# Fitting a minibinder to a DUF2283 domain

An exposed protein sheet poses a mixed chemical problem. Its nonpolar side chains favor burial, but covering them also strips water from neighboring acids and amides, which then need new partners. The target here, a DUF2283 domain-containing protein from Bacteroidota, presented such a surface to a 93-residue minibinder. All structures and outcomes below were computed, and none was verified by experiment.

Target sequence: MHIIAFMKQPKNRMDTIKITYDNLGNTLDIWFTKPTNDIICDDLENEMIVKRDKSGNILGIEVLNYVKNKQTNVESLPVELSLIHR

Starting binder: MEVKYQLNIYPGEGKSGIYNLVRIVDGEQIQAIFKFDKDGNLESLKPSDKENLKEFVEDVLKNAIKKLSGYEISDEELEEIVEKIRKAVKELQ

Structure prediction before any mutation:
Amino acid sequence: MHIIAFMKQPKNRMDTIKITYDNLGNTLDIWFTKPTNDIICDDLENEMIVKRDKSGNILGIEVLNYVKNKQTNVESLPVELSLIHR
Amino acid sequence: MEVKYQLNIYPGEGKSGIYNLVRIVDGEQIQAIFKFDKDGNLESLKPSDKENLKEFVEDVLKNAIKKLSGYEISDEELEEIVEKIRKAVKELQ
């Protein structure tokens, strides 16, 4: 199963990726575009929610139960970012 | 002893949707995930064999609804979701 992200901005720049971990819900939320409530959700597998617009474009993903057997609040959100130049 | 509640709402096409009910007792999370098809019928419940499901659902709905009222979802929309979940729980018994 593959998630295909294909939106291109006409402004020649990337949208900001927004990553949020919610300690209360134990969810990791990732938006590839500006967050919006005008979405249609469905599950993929393993408690993963895909968020689409009306045209079927993937706008974001939310992973439920992200930290397995969570017992305390997470105090940091580790993310590794890179940009490959050739 | 600290108890926290959350209801996560993921609306889909037609009457479909995914609703994650969460109760946290002193940091330990318990949840149930309800998935409804486009006709509003329960398609799946995870975990499918949760003990004391009715008590859990009522506890979460009662306490989580107070935090959602008047925010990004109308009271009418929230009531429709709540009734759908309650009906599904009744039919599983």

Target residues are labeled as such, and all others belong to the binder. Initially, the binder met the target through three strands. Lys4, Gln6 and Ile24 gathered around target Leu24, while Tyr10, Ile18, Asn20 and Ile33 covered a patch including target Cys41, Ile49 and Leu64. Each variant was built on, and compared with, the best design so far, called the incumbent.

## Variant 1

Against the target, p.Tyr10Gln, p.Pro11Ile and p.Glu72Leu made for a far worse predicted binder. In the first strand, Tyr10 had rested against target Cys41, Ile49, Glu62 and Leu64 and hydrogen-bonded to that glutamate, while Pro11 paired its backbone with target Cys41. Glu72, in a loop, had only grazed target Asn37. The variant could not be placed reliably, perhaps because glutamine lacks tyrosine's broad nonpolar face.

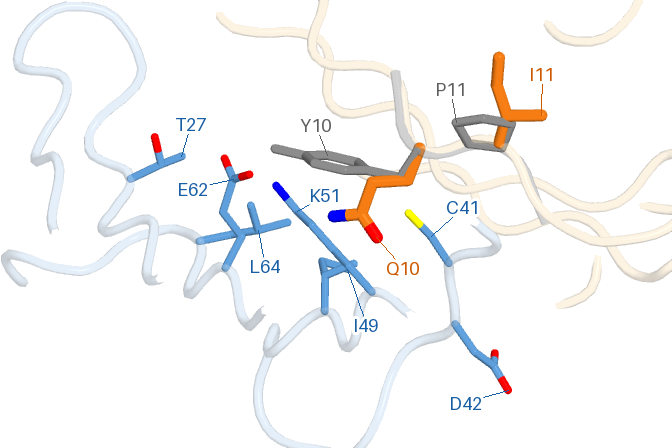
p.Tyr10Gln and p.Pro11Ile are overlaid on the earlier pose near target Cys41, Ile49, Glu62 and Leu64, with old side chains gray, new ones orange and target residues blue. In every panel, a dashed line is a polar contact in that particular model; the text follows the consensus of the predictions, so the two can differ.

## Variant 2

According to the model, p.Asn20Leu with p.Glu72Thr probably lowered affinity greatly. Asn20, in the second strand, had touched target Leu64, so leucine might seem a natural partner, yet no dependable pose emerged. Position 20 may need a polar group, although the loop substitution could also have mattered.

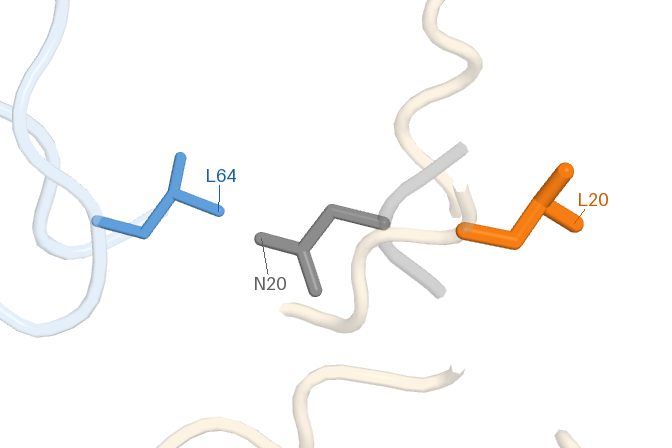
p.Asn20Leu is shown beside target Leu64.

## Variant 3

Upon p.Asn8Tyr, p.Asn20Val and p.Gln29Glu, the complex was predicted to form far less readily, and its arrangement became uncertain. Asn8 had merely brushed target Thr27, whereas Gln29, in the third strand, had hydrogen-bonded to target Asn26. Glutamate cannot donate a hydrogen bond as glutamine does, and valine again removed polarity at position 20. Either could have contributed.

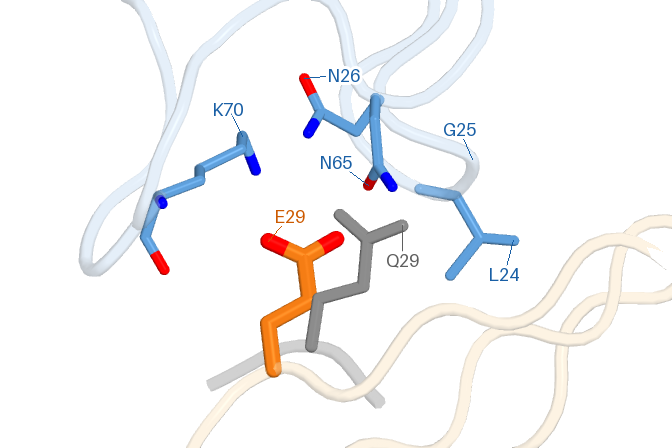
p.Gln29Glu is overlaid on the earlier pose near target Gly25, Asn26 and Asn65.

## Variant 4

The pair p.Gly27Asp and p.Gly70Arg improved predicted affinity. Position 70, in the helix, had lacked a steady contact, but arginine reached target Asp29 and formed a salt bridge. Loop position 27 only skimmed target Lys70 and Gln71 before and after, and Gln29 stopped resting against target Asn26. The new charge pair was a plausible, though untested, source of the gain. Both substitutions entered the incumbent.

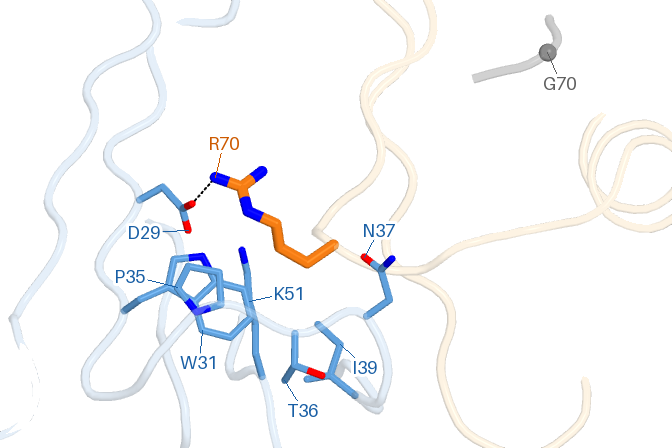
p.Gly70Arg is shown near target Asp29, Trp31 and Lys51, with the old binder overlaid on the new pose.

## Variant 5

Carrying p.Lys4Gln, p.Gly12Tyr and p.Ser69Tyr, the binder was expected to hold the target more loosely. Tyr12 gained contact with target Cys41 and Asp42 and a hydrogen bond to target Asp43, but Ile18 lost touch with both aspartates. Gln4 largely withdrew from target Leu24, and Tyr69 found no partner. The ring at position 12 may have displaced existing contacts instead of adding to them.

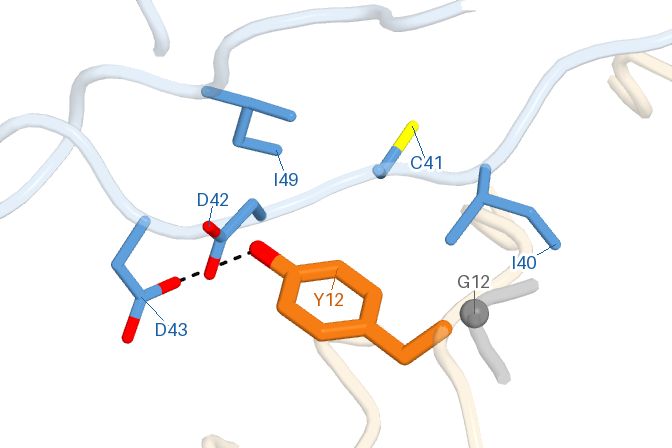
p.Gly12Tyr is shown near target Cys41, Asp42 and Asp43.

## Variant 6

With p.Lys35Arg and p.Tyr71Arg in place, predicted binding fell. Arg35, in the third strand, preserved the lysine's salt bridge to target Asp43. Arg71 lost the faint contact that tyrosine had made from its loop with target Asn37 and Ile39. These small differences did not clearly explain the decline.

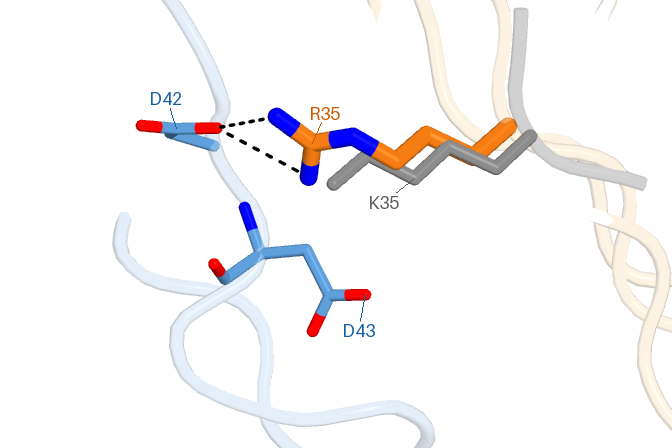
p.Lys35Arg is shown beside target Asp42 and Asp43.

## Variant 7

Together, p.Lys4Ile and p.Ile18Met made for a much worse binder in the model. Ile4 still lay against target Leu24, and Met18 added target Cys41 to isoleucine's contacts. Elsewhere, hydrogen bonds from Gln6 to target Asp22 and from Gln29 to target Asn26 disappeared, and Tyr10 left target Leu64. Changing side-chain shape in these strands may have disturbed their neighbors.

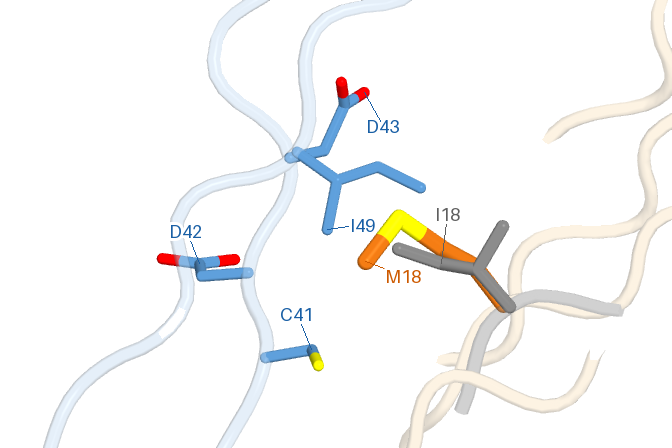
p.Ile18Met is shown among target Cys41, Asp42, Asp43 and Ile49.

## Variant 8

In the model, p.Tyr10Gln, p.Lys67Tyr and p.Ser69Met probably cut affinity sharply, leaving no trustworthy pose. In the incumbent, helical Lys67 hydrogen-bonded to target Thr27 and formed a salt bridge with target Glu62, while Ser69 had no steady partner. The variant thus altered two partners of that glutamate at once. A second setback involving Gln10 strengthened the case for tyrosine without isolating it.

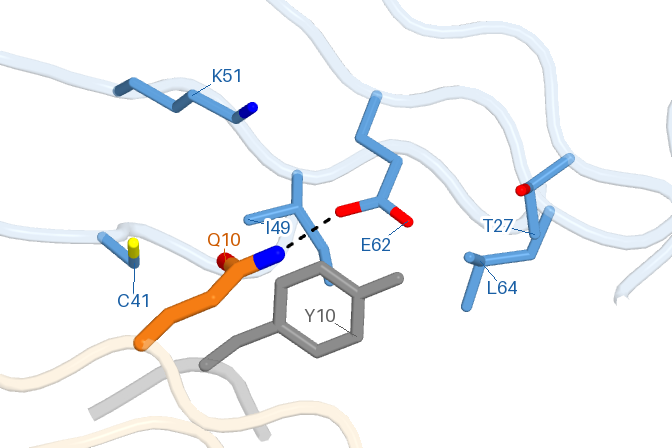
p.Tyr10Gln is shown near target Cys41, Ile49, Glu62 and Leu64.

## Variant 9

Upon p.Lys4Leu, p.Asn20Arg and p.Glu72Pro, the modelled complex formed far more readily. Asn20 had only grazed target Leu64 in the incumbent. Arg20 lay against it and hydrogen-bonded to target Asn65 and the backbone of target Gly25. Arginine's hydrocarbon stem and polar tip plausibly suited this boundary between nonpolar and polar surface.

Leu4 kept the contact with target Leu24 without bringing a charge, and Pro72 eased away from target Asn37. Gln29 traded its bonds to target Gly25 and Asn26 for one to target Asn65. All three substitutions were carried forward, their separate contributions unresolved.

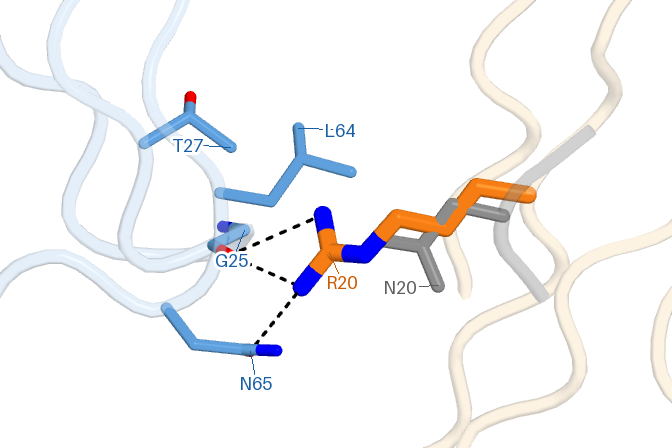
p.Asn20Arg is shown with target Gly25, Leu64 and Asn65.

## Variant 10

The combination of p.Arg20Asn, p.Ile24Thr and p.Asp27Gly greatly weakened predicted affinity. Asn20 still touched target Leu64 but made neither of arginine's hydrogen bonds. Thr24, smaller and more polar than isoleucine, scarcely reached target Leu24, and Gly27 remained peripheral. The loss probably reflected poorer reach at position 20, poorer nonpolar cover at position 24, or both.

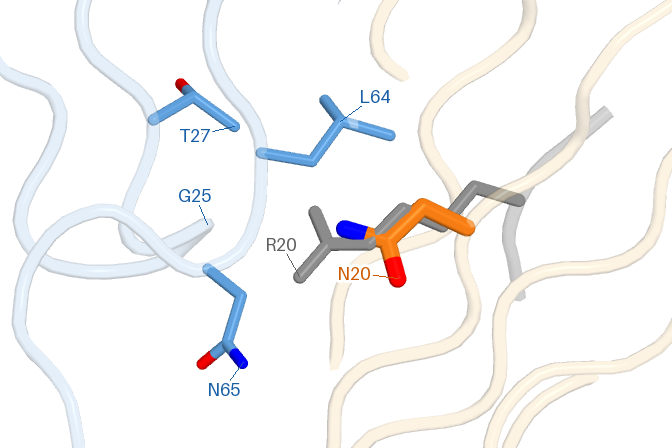
p.Arg20Asn is shown with target Gly25, Leu64 and Asn65.

## Variant 11

With p.Tyr10Ile, p.Glu13Ile and p.Ile18Tyr, the binder was expected to grip far more loosely, and its pose shifted. Ile10 kept nonpolar contacts but could not hydrogen-bond to target Glu62. Ile13 left target Ile40 and paired its backbone with target Asn37 and Ile39, while Tyr18 hydrogen-bonded to target Asp43. Leu4 and Gln6 both lost target Leu24. The new bonds apparently did not repay that loss.

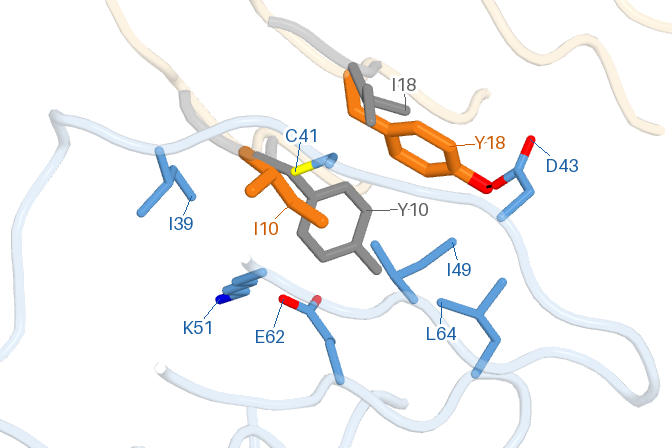
p.Tyr10Ile and p.Ile18Tyr are shown near target Asp43, Ile49 and Glu62, with the old binder overlaid on the new pose.

## Variant 12

With p.Glu13Arg, p.Ile18Thr and p.Gln29Phe in place, predicted binding stayed about level. Arg13 touched target Ile40 as glutamate had, despite the opposite charge. Thr18, branched like isoleucine, retained target Ile49 and hydrogen-bonded to target Asp43. Phe29 gave up the bond to target Asn65 and settled against target Gly25, while Lys35 lost its salt bridges. Gains and losses may have cancelled, and the incumbent stood.

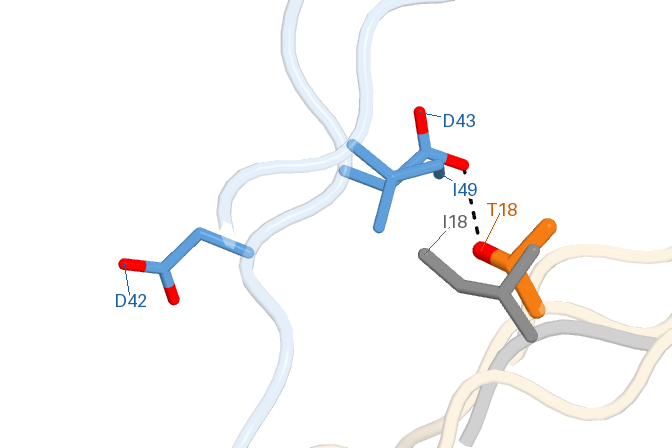
p.Ile18Thr is shown beside target Asp42, Asp43 and Ile49.

## Variant 13

Against the target, p.Tyr5Trp, p.Gln29Asn and p.Gln31Tyr made for a far poorer predicted binder, with no reliable placement. Tyr5 had hardly touched target Leu24, but both glutamines had hydrogen-bonded to target Asn65. Since variant 12 tolerated losing Gln29's bond, suspicion fell more on bulk at positions 5 or 31, or on disturbing both glutamines together.

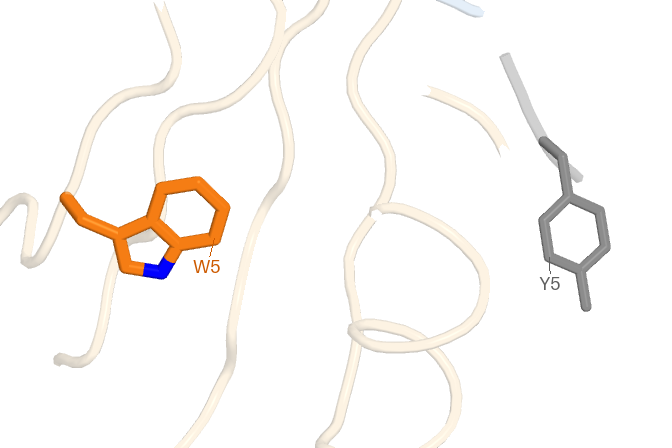
p.Tyr5Trp is overlaid on the earlier pose, with no target residue close enough to be drawn.

## Variant 14

According to the model, p.Leu4Ile with p.Arg20Met probably reduced affinity severely, and the pose was unresolved. Methionine offers a long nonpolar chain but cannot reproduce arginine's hydrogen bonds to target Gly25 and Asn65. That fitted the results with leucine and valine at position 20. However, Ile4 had also appeared in variant 7 and might have shared responsibility.

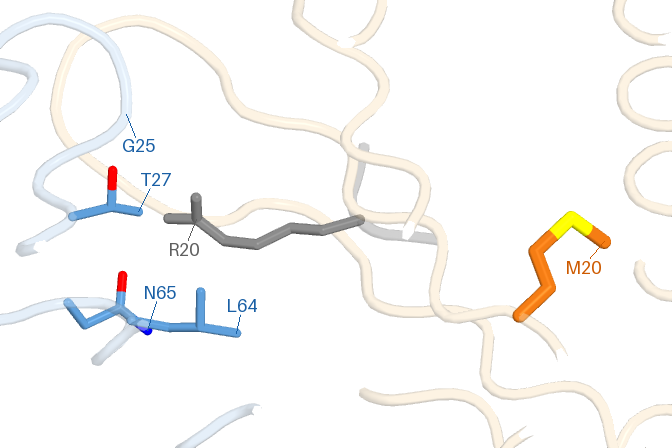
p.Arg20Met is overlaid on the earlier pose near target Gly25, Leu64 and Asn65.

## Variant 15

Upon p.Gln6Arg and p.Asp27Gly, the complex was predicted to form about as readily as before. Arg6 turned the hydrogen bond with target Asp22 into a salt bridge and stayed against target Leu24. Gly27 lost a marginal contact with target Gln71. Either long hydrogen-bond donor seemed adequate at position 6, and the incumbent was retained.

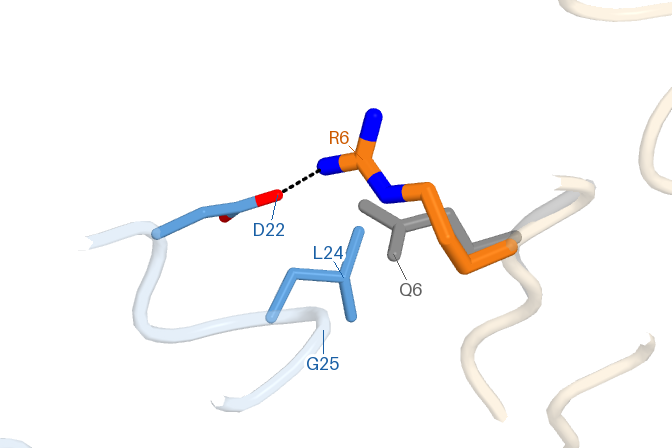
p.Gln6Arg is shown with target Asp22, Leu24 and Gly25.

## Variant 16

Introducing p.Leu4Phe, p.Gln31His and p.Ile33Ala left predicted affinity essentially as it was. Phe4 still covered target Leu24, and His31 kept the hydrogen bond to target Asn65 while also leaning against it. Ala33 forfeited only light contacts with target Glu47 and Leu64. The main chemical roles appeared to be preserved, and the incumbent remained.

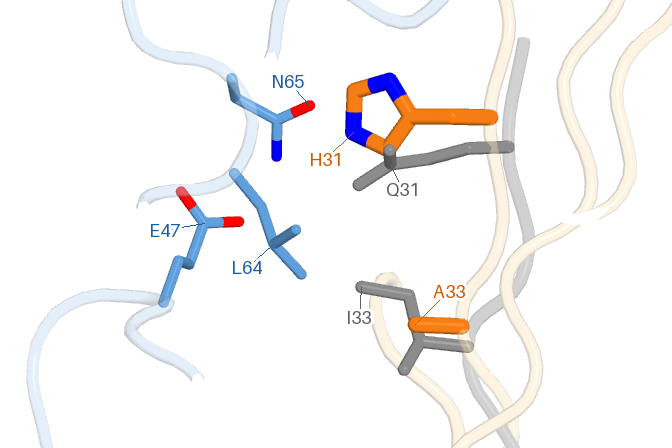
p.Gln31His and p.Ile33Ala are shown near target Glu47, Leu64 and Asn65.

## Variant 17

Bearing p.Asp27Gly and p.Lys67Val, the binder was expected to hold the target much as the incumbent did. Lys67 no longer had a steady partner in the incumbent, and valine gained none. Removing Asp27 again cost only a glancing contact with target Gln71, suggesting that it contributed little. Neither substitution was kept.

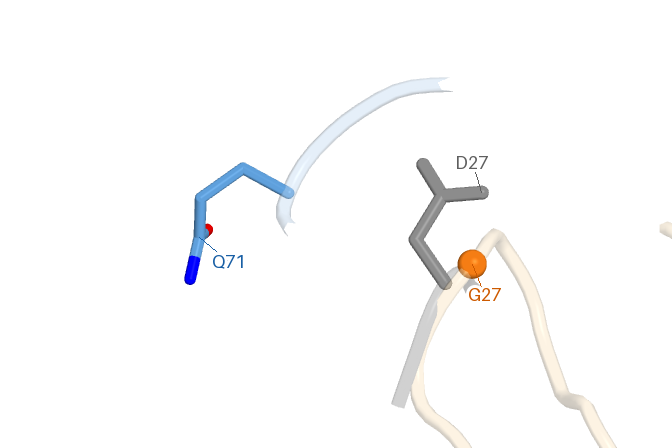
p.Asp27Gly is shown near target Gln71.

## The resulting design

Variant 9 was the overall best, with a confidently modelled interface and far better predicted binding than the start. It carried p.Lys4Leu, p.Asn20Arg, p.Gly27Asp, p.Gly70Arg and p.Glu72Pro, although Arg70's earlier salt bridge was not among its steady contacts.

Final binder: MEVLYQLNIYPGEGKSGIYRLVRIVDDEQIQAIFKFDKDGNLESLKPSDKENLKEFVEDVLKNAIKKLSRYPISDEELEEIVEKIRKAVKELQ

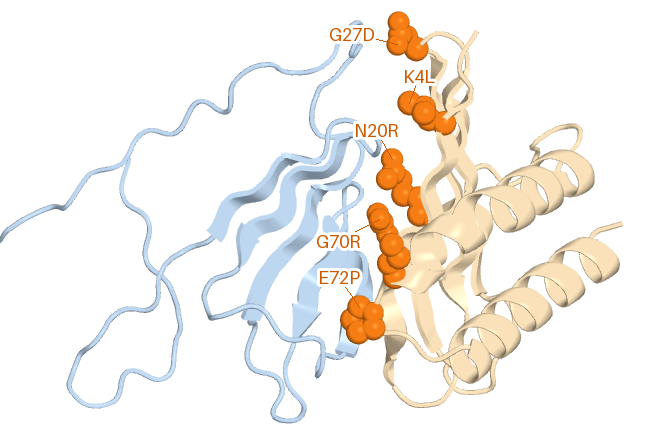
The whole final complex is shown with the target pale blue, the binder pale orange and side chains that differ from the start as orange spheres.

## What the predictions favored

Because substitutions came in groups, these preferences were inferred. The predictions favored side chains combining nonpolar cover with hydrogen bonding: Tyr10 across target Cys41, Ile49 and Glu62, and Arg20 across target Gly25, Leu64 and Asn65. Around target Leu24, they favored leucine or phenylalanine at position 4, isoleucine at 24, and glutamine or arginine at 6 to reach target Asp22.

Position 18 suited compact, branched isoleucine or threonine, and position 31 suited glutamine or histidine facing target Asn65. Pro11's backbone bond to target Cys41 and Lys35's salt bridges to target Asp42 and Asp43 completed the interface, while positions 13, 27, 29, 33 and 67 tolerated some change.

The predictions argued against replacing Tyr10, placing a nonpolar residue at position 20 or isoleucine at 4, and adding bulk at positions 12 or 18, where new contacts came with losses elsewhere.